The target is an HMA domain-containing protein from Mycoplasmatota, and this sequence may be just one domain of it: MPIVYMKLAGINCAGCLTTIESAVYRVGVTHFEYDVAEEKVKIVFEPENVSLDEIIETIHIAGFDTYVTEIIEYKQESDL

The starting binder is a nanobody of 112 residues: EVQLVESGGGLVQAGGSLRLSCVASGIIIHYHRLAWYRQPPGNERDWVATILLKRIEYADSVKGRFTVSRDNAKNTLYLQMNSLEPEDTATYYCWDAGIRIWGQGTLVTVSS

Predicted starting complex, target first:
Amino acid sequence: MPIVYMKLAGINCAGCLTTIESAVYRVGVTHFEYDVAEEKVKIVFEPENVSLDEIIETIHIAGFDTYVTEIIEYKQESDL
Amino acid sequence: EVQLVESGGGLVQAGGSLRLSCVASGIIIHYHRLAWYRQPPGNERDWVATILLKRIEYADSVKGRFTVSRDNAKNTLYLQMNSLEPEDTATYYCWDAGIRIWGQGTLVTVSS
């Protein structure tokens, strides 16, 4: 299964991670994990269920910006 | 390290066109919210346009004249500026909201 690692901008409140976690699971993400020491999110997903674009979009709709640091076993979305 | 480098600015007559480029390194621009801003001489930076994934928004003052596009293979954001007017004279900046960095800017001068 593909894995995306990212840092998130705009996290400045209690419950921000809970909001993000709920948002990504709502669109069908398989696993969400936050590494406090690295300040990074790990997201595991099935491409048949949800695209990386949809994951990024739901995080932005929740009010947070993303900084994708690594993608494992996933092809980038095509150009516009 | 993450860098944004603008280019393509220059002197152009009113009614003319220019295409600006913002080449990114250290990020995958497809997944980032990127924006164009401009700073007219002696003024503050004004928002021009924003792109995220497939969504593009424009300031009212540039709608219909300016077009944002992205080439993910070249990791480059573009601003196509048509029907340029003297009030479009400014330094144009690329901005990444996720990491909150600016490019160094590229100067556009529109002569009447």

The site on the target combines a helical face (Leu52, Asp53, Ile56, Glu57 and His60), strand residues (Ala9, Asp65 through Val68, and Ile71) and Gly10 in a loop. Residues are numbered sequentially along each chain, without an antibody numbering scheme. Every structure and outcome here is a computed prediction, untested by experiment. Each candidate is made from and compared with the reference, the best design so far.

What does Ala97→Pro + Gly98→Asn do in the nanobody's CDR3, where Ala97 rests against the target's Asp65 and Gly98 grazes its Ala9, Asp65, Thr66 and Tyr67? The pair is predicted to destabilize the complex greatly, and no reliable pose emerges. Proline restricts the backbone and asparagine adds bulk, so either could disturb the loop.

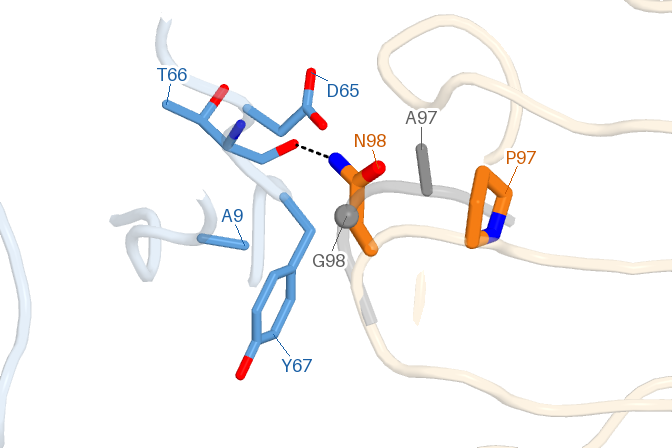
Ala97→Pro + Gly98→Asn near the target's Ala9, Asp65, Thr66 and Tyr67, with old side chains in gray, new ones in orange and target residues in blue. Here and below, any dashes link polar atoms that lie close in one sampled model; only those that persist from model to model count as bonds in the text.

In CDR1, Tyr31 nestles among the target's Leu52, Ile56, Val68 and Ile71, and makes a backbone hydrogen bond with Thr66. How does Tyr31→Asn fare? It is a large predicted loss, with the binder's placement left uncertain. A small polar amide probably cannot cover this hydrophobic patch as a ring does.

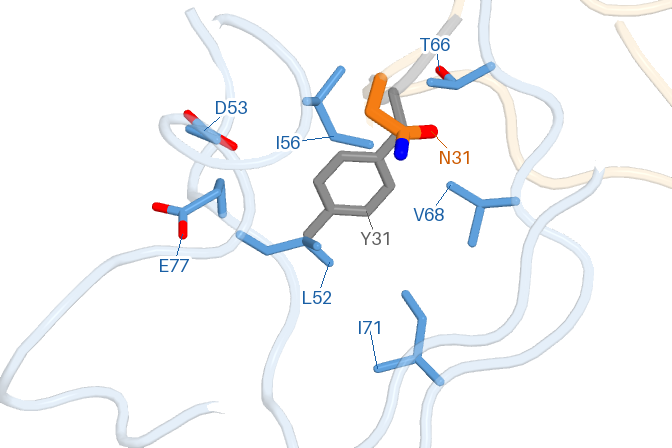
Tyr31→Asn, laid onto the reference pose, with the target's Leu52, Ile56, Val68 and Ile71.

What follows from Ile99→Ala, which shortens a CDR3 side chain lying against the target's Tyr67? The mutation is predicted to be strongly beneficial, and this candidate becomes the reference. Alanine still touches Tyr67, while the binder's framework Val2 now reaches that ring too and its Arg100 meets the target's Ala9. Removing bulk may let the neighboring residues settle closer.

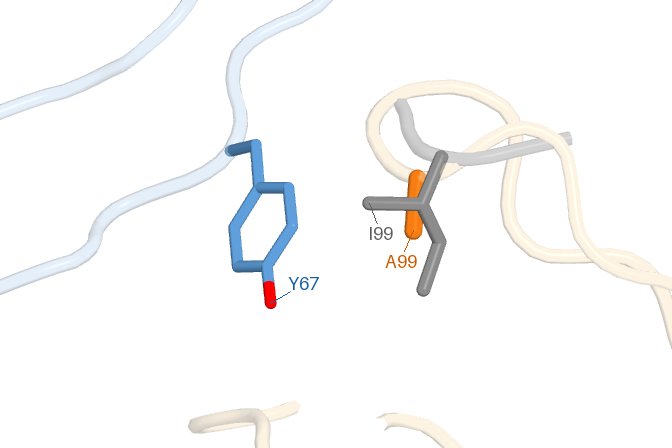
Ile99→Ala beside the target's Tyr67.

Arg33 in CDR1 leans on the target's His60 and forms a salt bridge with its Asp65, while Gly98 skims the strand. What comes of Arg33→Asp + Gly98→Tyr? The combination is predicted to be very harmful and yields no dependable pose. Aspartate could repel Asp65 and tyrosine could crowd the strand, but their effects cannot be separated.

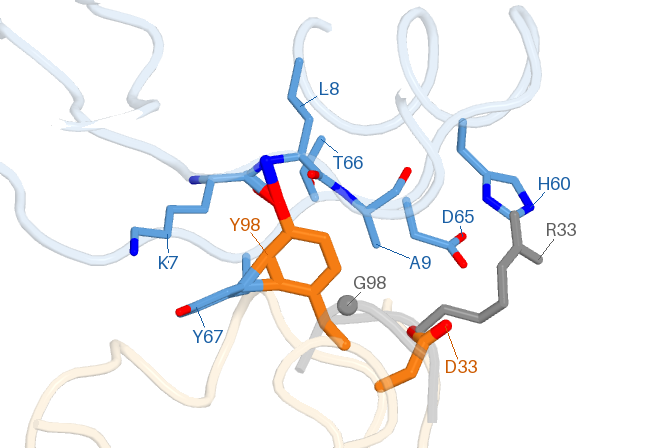
Arg33→Asp + Gly98→Tyr near the target's Ala9, His60, Asp65 and Tyr67.

How about Ile28→Val + Arg100→Pro, given that in the reference CDR1's Ile28 touches the target's Ile71 and CDR3's Arg100 touches its Ala9? A large loss is predicted. Val28 only brushes the target's Gln76, and Pro100 holds no consistent contact. Both replacements have less reach, which may be why two peripheral contacts disappear.

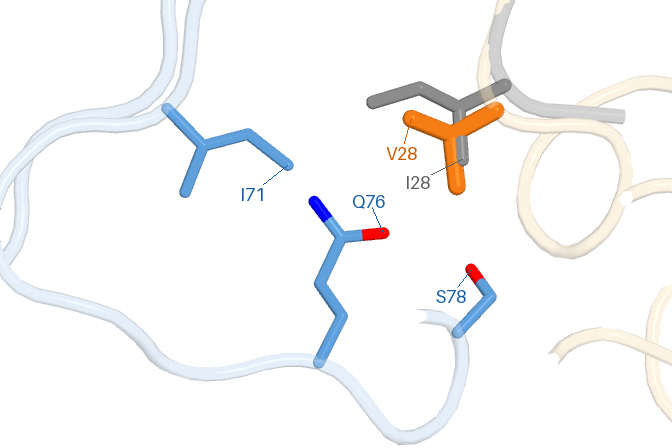
Ile28→Val with the target's Ile71, Gln76 and Ser78.

Ile28→Pro + Arg33→Tyr again changes the residue on the target's Ile71, along with the one spanning its His60 and Asp65. Which way does this go? It is predicted to be highly deleterious, and the model finds no convincing arrangement. Proline may reshape CDR1, and tyrosine removes a positive charge beside Asp65.

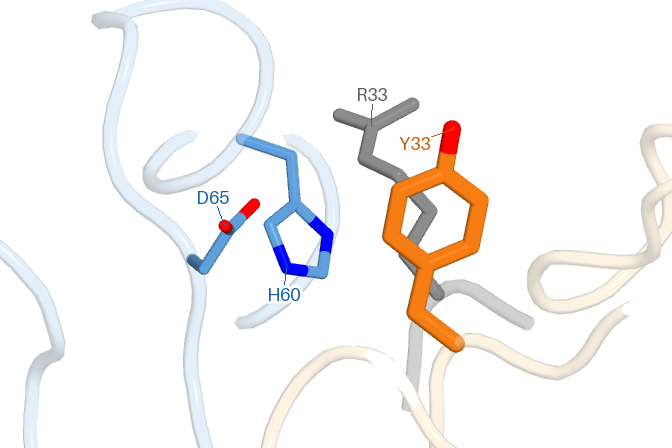
Arg33→Tyr with the target's His60 and Asp65.

What does Tyr31→Arg do to the residue seated among the target's Leu52, Ile56, Val68 and Ile71? It is predicted to destabilize the complex severely, leaving the pose unresolved. Arginine is long enough to reach the patch, but burying its charge among hydrocarbon side chains is probably costly.

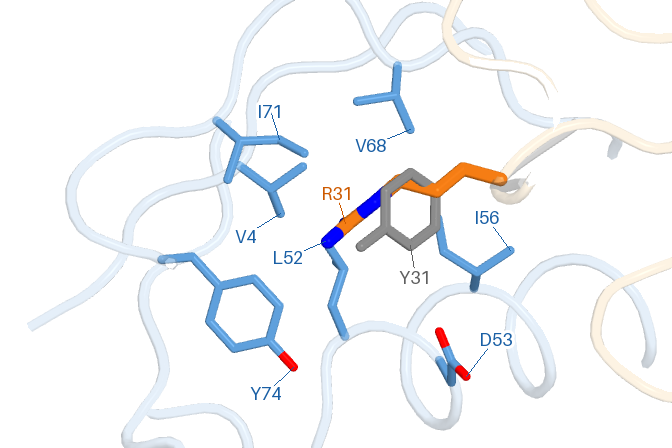
Tyr31→Arg, laid onto the reference pose, with the target's Leu52, Asp53, Ile56, Val68 and Ile71.

And Tyr31→Trp, which offers the same hydrophobic patch a larger ring? The predicted loss is large. Tryptophan keeps all four packing partners and the backbone bond to the target's Thr66, and even adds a hydrogen bond to its Asp53, although the binder's Arg100 leaves Ala9. These contacts do not readily explain the drop; perhaps the larger ring shifts the fit.

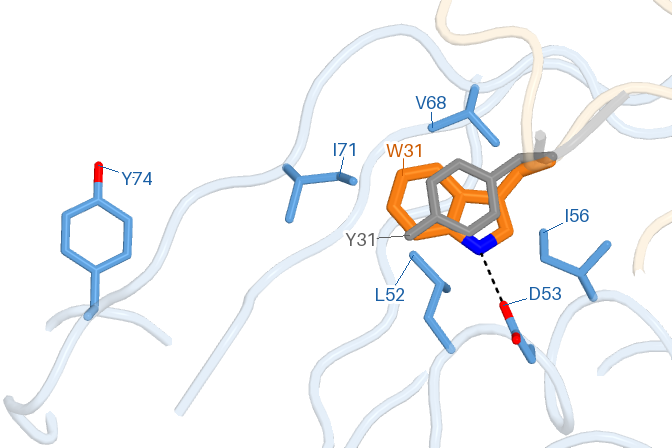
Tyr31→Trp among the target's Leu52, Asp53, Ile56, Val68 and Ile71.

Gly98 makes only glancing contact with the target's Ala9 and Asp65 through Tyr67. What happens with Gly98→Phe alone? It is predicted to be very harmful. The ring packs against all those residues plus Lys7 and Leu8, and the binder's Gly26 and His30 gain contacts with Tyr67 and Asp53, respectively. However, binder Val2 leaves Tyr67, Ala97 leaves Asp65, and His32 loses a hydrogen bond to the target's Val68 backbone. The ring seems to make room by displacing existing interactions.

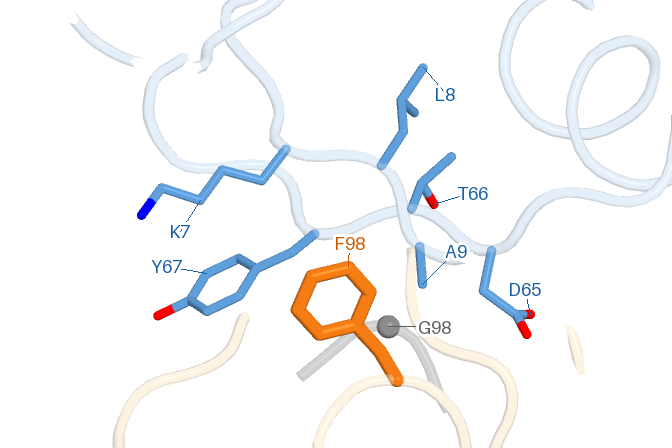
Gly98→Phe against the target's Lys7, Leu8, Ala9, Asp65, Thr66 and Tyr67.

What is the effect of Ile27→Val + His32→Trp, when both CDR1 residues touch the target's Tyr67 and His32 also bonds to its Val68 backbone? The prediction is a heavy loss, without a trustworthy pose. Valine may fall short of Tyr67, or tryptophan may be too large to make histidine's bond.

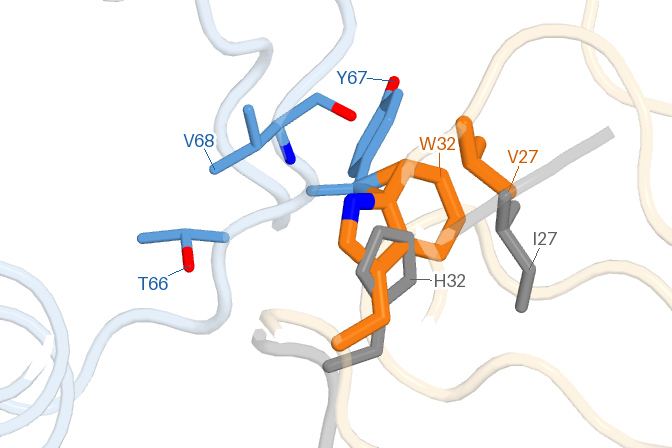
Ile27→Val + His32→Trp near the target's Thr66, Tyr67 and Val68.

The binder's Leu53, in CDR2, lies across the target's Asp53, Ile56 and Glu57, and Arg33 spans its His60 and Asp65. Where does Arg33→Leu + Leu53→Met lead? It is predicted to be strongly deleterious, and no clear pose results. Methionine is a fairly conservative swap, so the lost charge at position 33 is a plausible cause, though an unproven one.

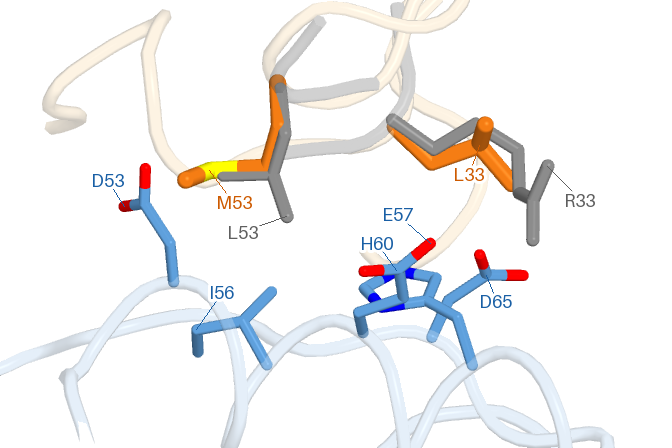
Arg33→Leu + Leu53→Met, laid onto the reference pose, with the target's Asp53, Ile56, Glu57, His60 and Asp65.

How does Gly98→Leu fare, with an aliphatic side chain where glycine skims the target's Ala9 and Asp65 through Tyr67? It is predicted to destabilize the complex greatly, and the binder finds no firm placement. Together with phenylalanine, this suggests that the position has little room or needs glycine's backbone freedom.

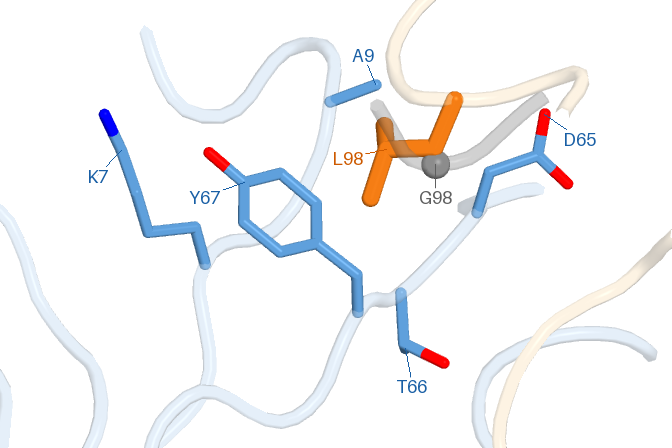
Gly98→Leu near the target's Lys7, Ala9, Asp65, Thr66 and Tyr67.

What results from His32→Tyr + Ala97→His, replacing the binder's contacts with the target's Tyr67 and Val68 and with its Asp65? The pair is predicted to be very harmful. The nanobody adopts another pose, with Tyr32 on the target's Leu52 and Asp53, and His97 just reaching Asp53 and Glu54. The larger side chains may not fit along the strand.

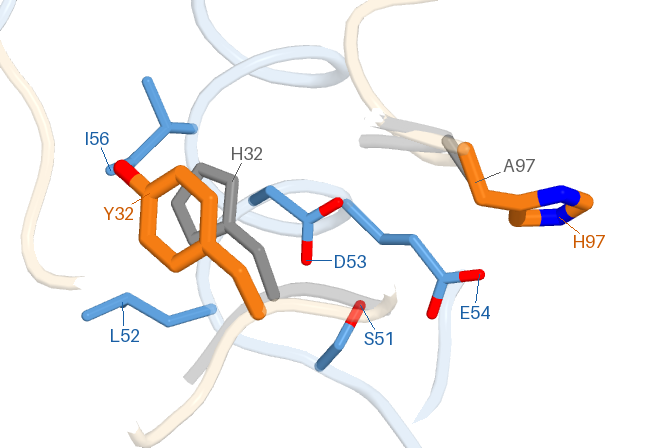
His32→Tyr + Ala97→His near the target's Leu52, Asp53 and Glu54, with the old binder laid onto the new pose.

His32→Phe + Leu53→Tyr changes the residue on the target's Tyr67 and Val68 and the one on its Asp53, Ile56 and Glu57. How do these two rings do? They bring a clear predicted loss. The pose changes again, putting Phe32 on the target's Leu52 and Asp53, and Tyr53 on its Pro47 and Glu48. Phenylalanine cannot make histidine's side-chain hydrogen bond, which may help fix the orientation.

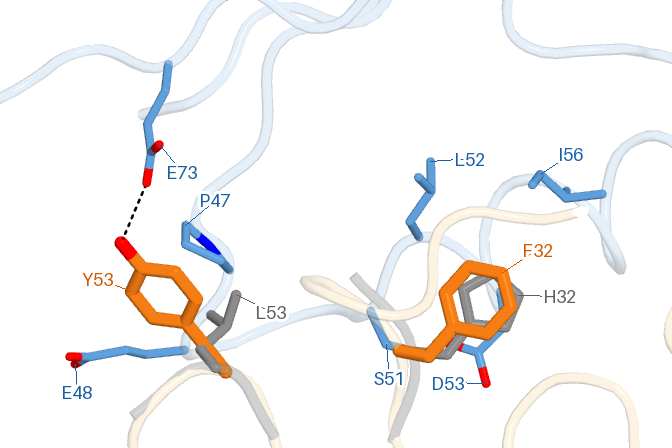
His32→Phe + Leu53→Tyr near the target's Pro47, Glu48, Leu52 and Asp53, with the old binder laid onto the new pose.

What about His32→Arg alone, exchanging the ring on the target's Tyr67 and Val68 for a flexible hydrogen-bond donor? It is predicted to be highly deleterious, with no credible pose. Donating a bond is apparently insufficient, and histidine's compact shape probably matters too.

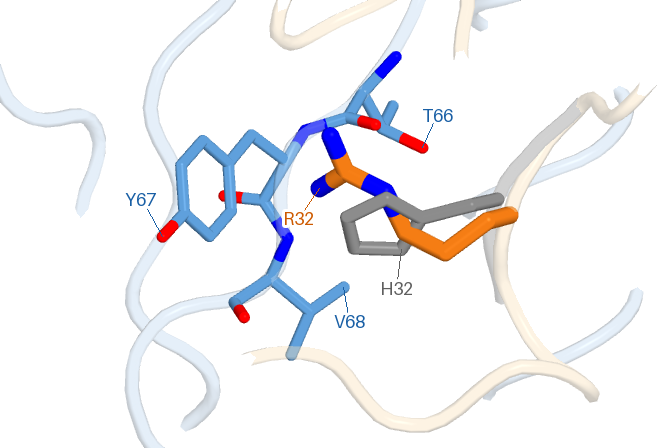
His32→Arg, laid onto the reference pose, with the target's Thr66, Tyr67 and Val68.

Ile27 touches the target's Tyr67, and CDR2's Arg55 forms a salt bridge with its Glu57. What does Ile27→Tyr + Arg55→Glu bring? A large loss is predicted. Tyr27 scarcely meets Tyr67, the binder's Val2 loses that ring, and Glu55 sits close to Glu57. Charge repulsion and poorer packing could both contribute.

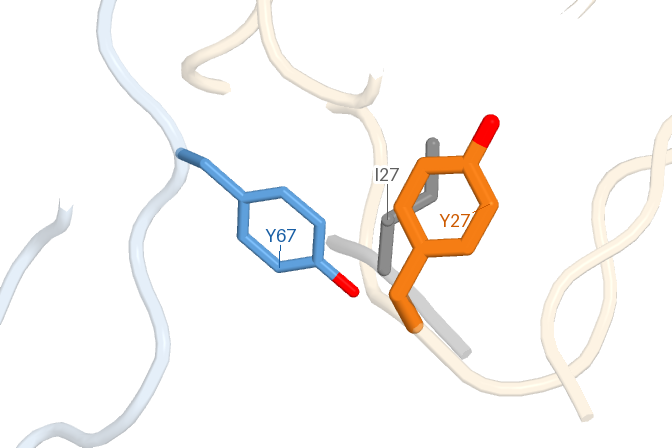
Ile27→Tyr beside the target's Tyr67.

How does Tyr31→Val + Leu52→Ala turn out, trimming both the ring in the hydrophobic patch and the CDR2 leucine on the target's His60? It is predicted to destabilize the complex sharply, and the pose becomes uncertain. Both side chains remain nonpolar, but they probably leave too much surface uncovered.

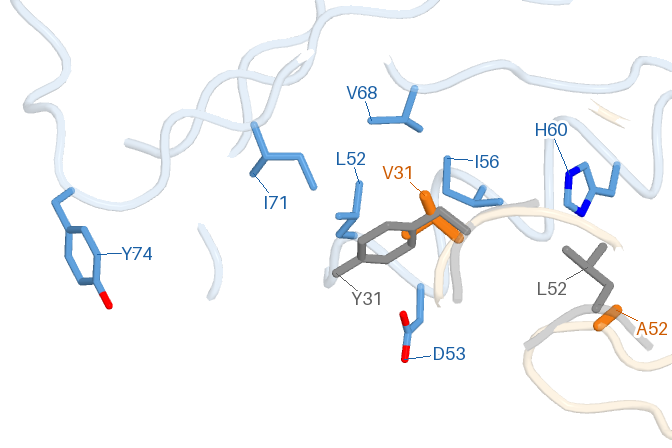
Tyr31→Val + Leu52→Ala near the target's Leu52, Ile56, His60, Val68 and Ile71.

In CDR1, His30 hydrogen bonds to the target's Asp53, while Arg33 meets its His60 and Asp65. What comes of His30→Tyr + Arg33→Lys? The pair is a clear predicted gain and becomes the reference. Tyr30 keeps the hydrogen bond and also packs against Asp53. Lys33 stays on His60 without the salt bridge, and Tyr31 loses its backbone bond to the target's Thr66. The added packing may outweigh those losses while lysine preserves the charge, but neither mutation can be credited alone.

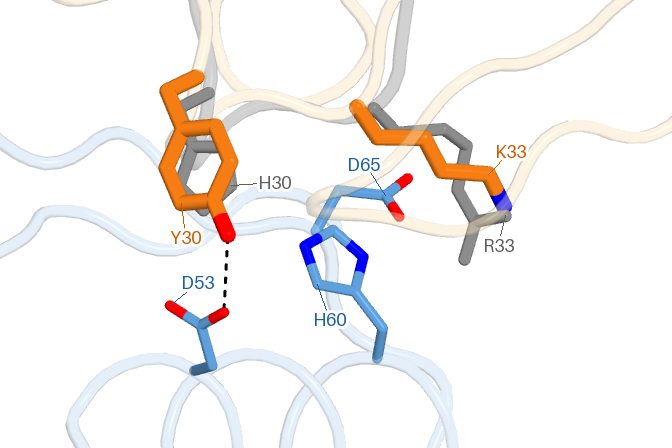
His30→Tyr + Arg33→Lys with the target's Asp53, His60 and Asp65.

What does Tyr30→Trp + Leu52→Asp do to the binder residues resting on the target's Asp53 and His60, respectively? It is predicted to be plainly harmful. Trp30 retains both interactions with Asp53, and Asp52 touches and hydrogen bonds to His60. Yet the binder's Lys33 leaves His60 and its Arg100 leaves Ala9. The new bond may not repay those losses and the cost of partly burying a charge.

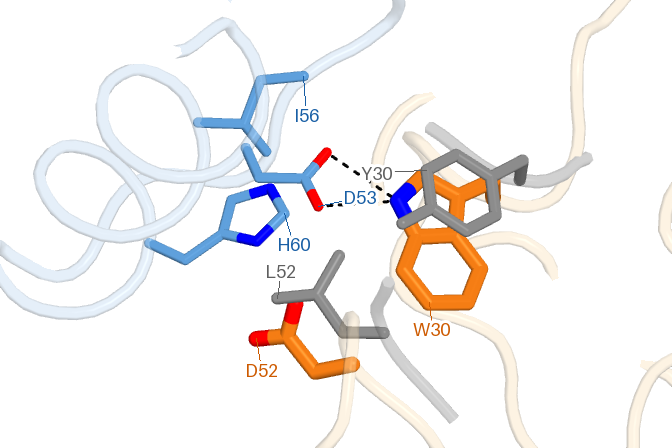
Tyr30→Trp + Leu52→Asp with the target's Asp53, Ile56 and His60.

The best design overall carries His30→Tyr + Arg33→Lys + Ile99→Ala. It is a large predicted gain over the start, and its interface is modelled with confidence. Its sequence is: EVQLVESGGGLVQAGGSLRLSCVASGIIIYYHKLAWYRQPPGNERDWVATILLKRIEYADSVKGRFTVSRDNAKNTLYLQMNSLEPEDTATYYCWDAGARIWGQGTLVTVSS

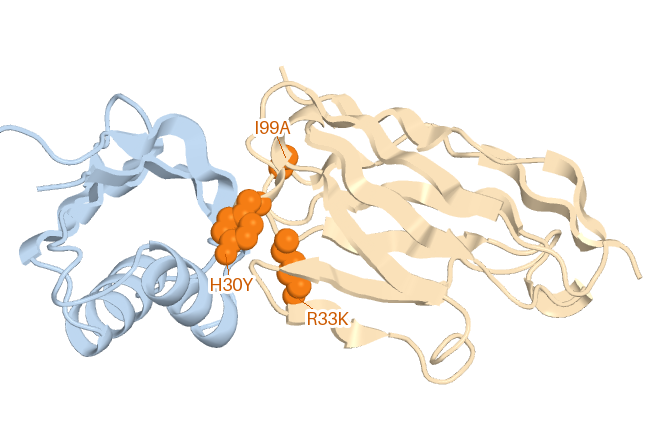
The final complex, with the target in pale blue, the binder in pale orange and the side chains that differ from the start as orange spheres.

The predictions favor an interface built around CDR1. Tyrosine at binder position 31 suits the patch formed by the target's Leu52, Ile56, Val68 and Ile71, and histidine at 32 suits its Tyr67 and the Val68 backbone. The best design pairs tyrosine at 30, on the target's Asp53, with lysine at 33, on its His60. Only positively charged residues fare well at 33, although that position is always changed alongside another and the salt bridge itself appears dispensable.

In CDR2, the favored design keeps leucines at 52 and 53 against the target's helix and arginine at 55 opposite its Glu57, though none is tested alone. In CDR3, the predictions favor small residues along the strand, Ala97, Gly98 and Ala99, with the binder's Val2 and Arg100 reaching the target's Tyr67 and Ala9. They argue against replacing Tyr31 or His32, adding bulk at 98 and, less certainly, putting prolines in these loops or acids opposite the target's Glu57 and Asp65. Extra contacts at one position are a poor guide when its neighbors lose theirs.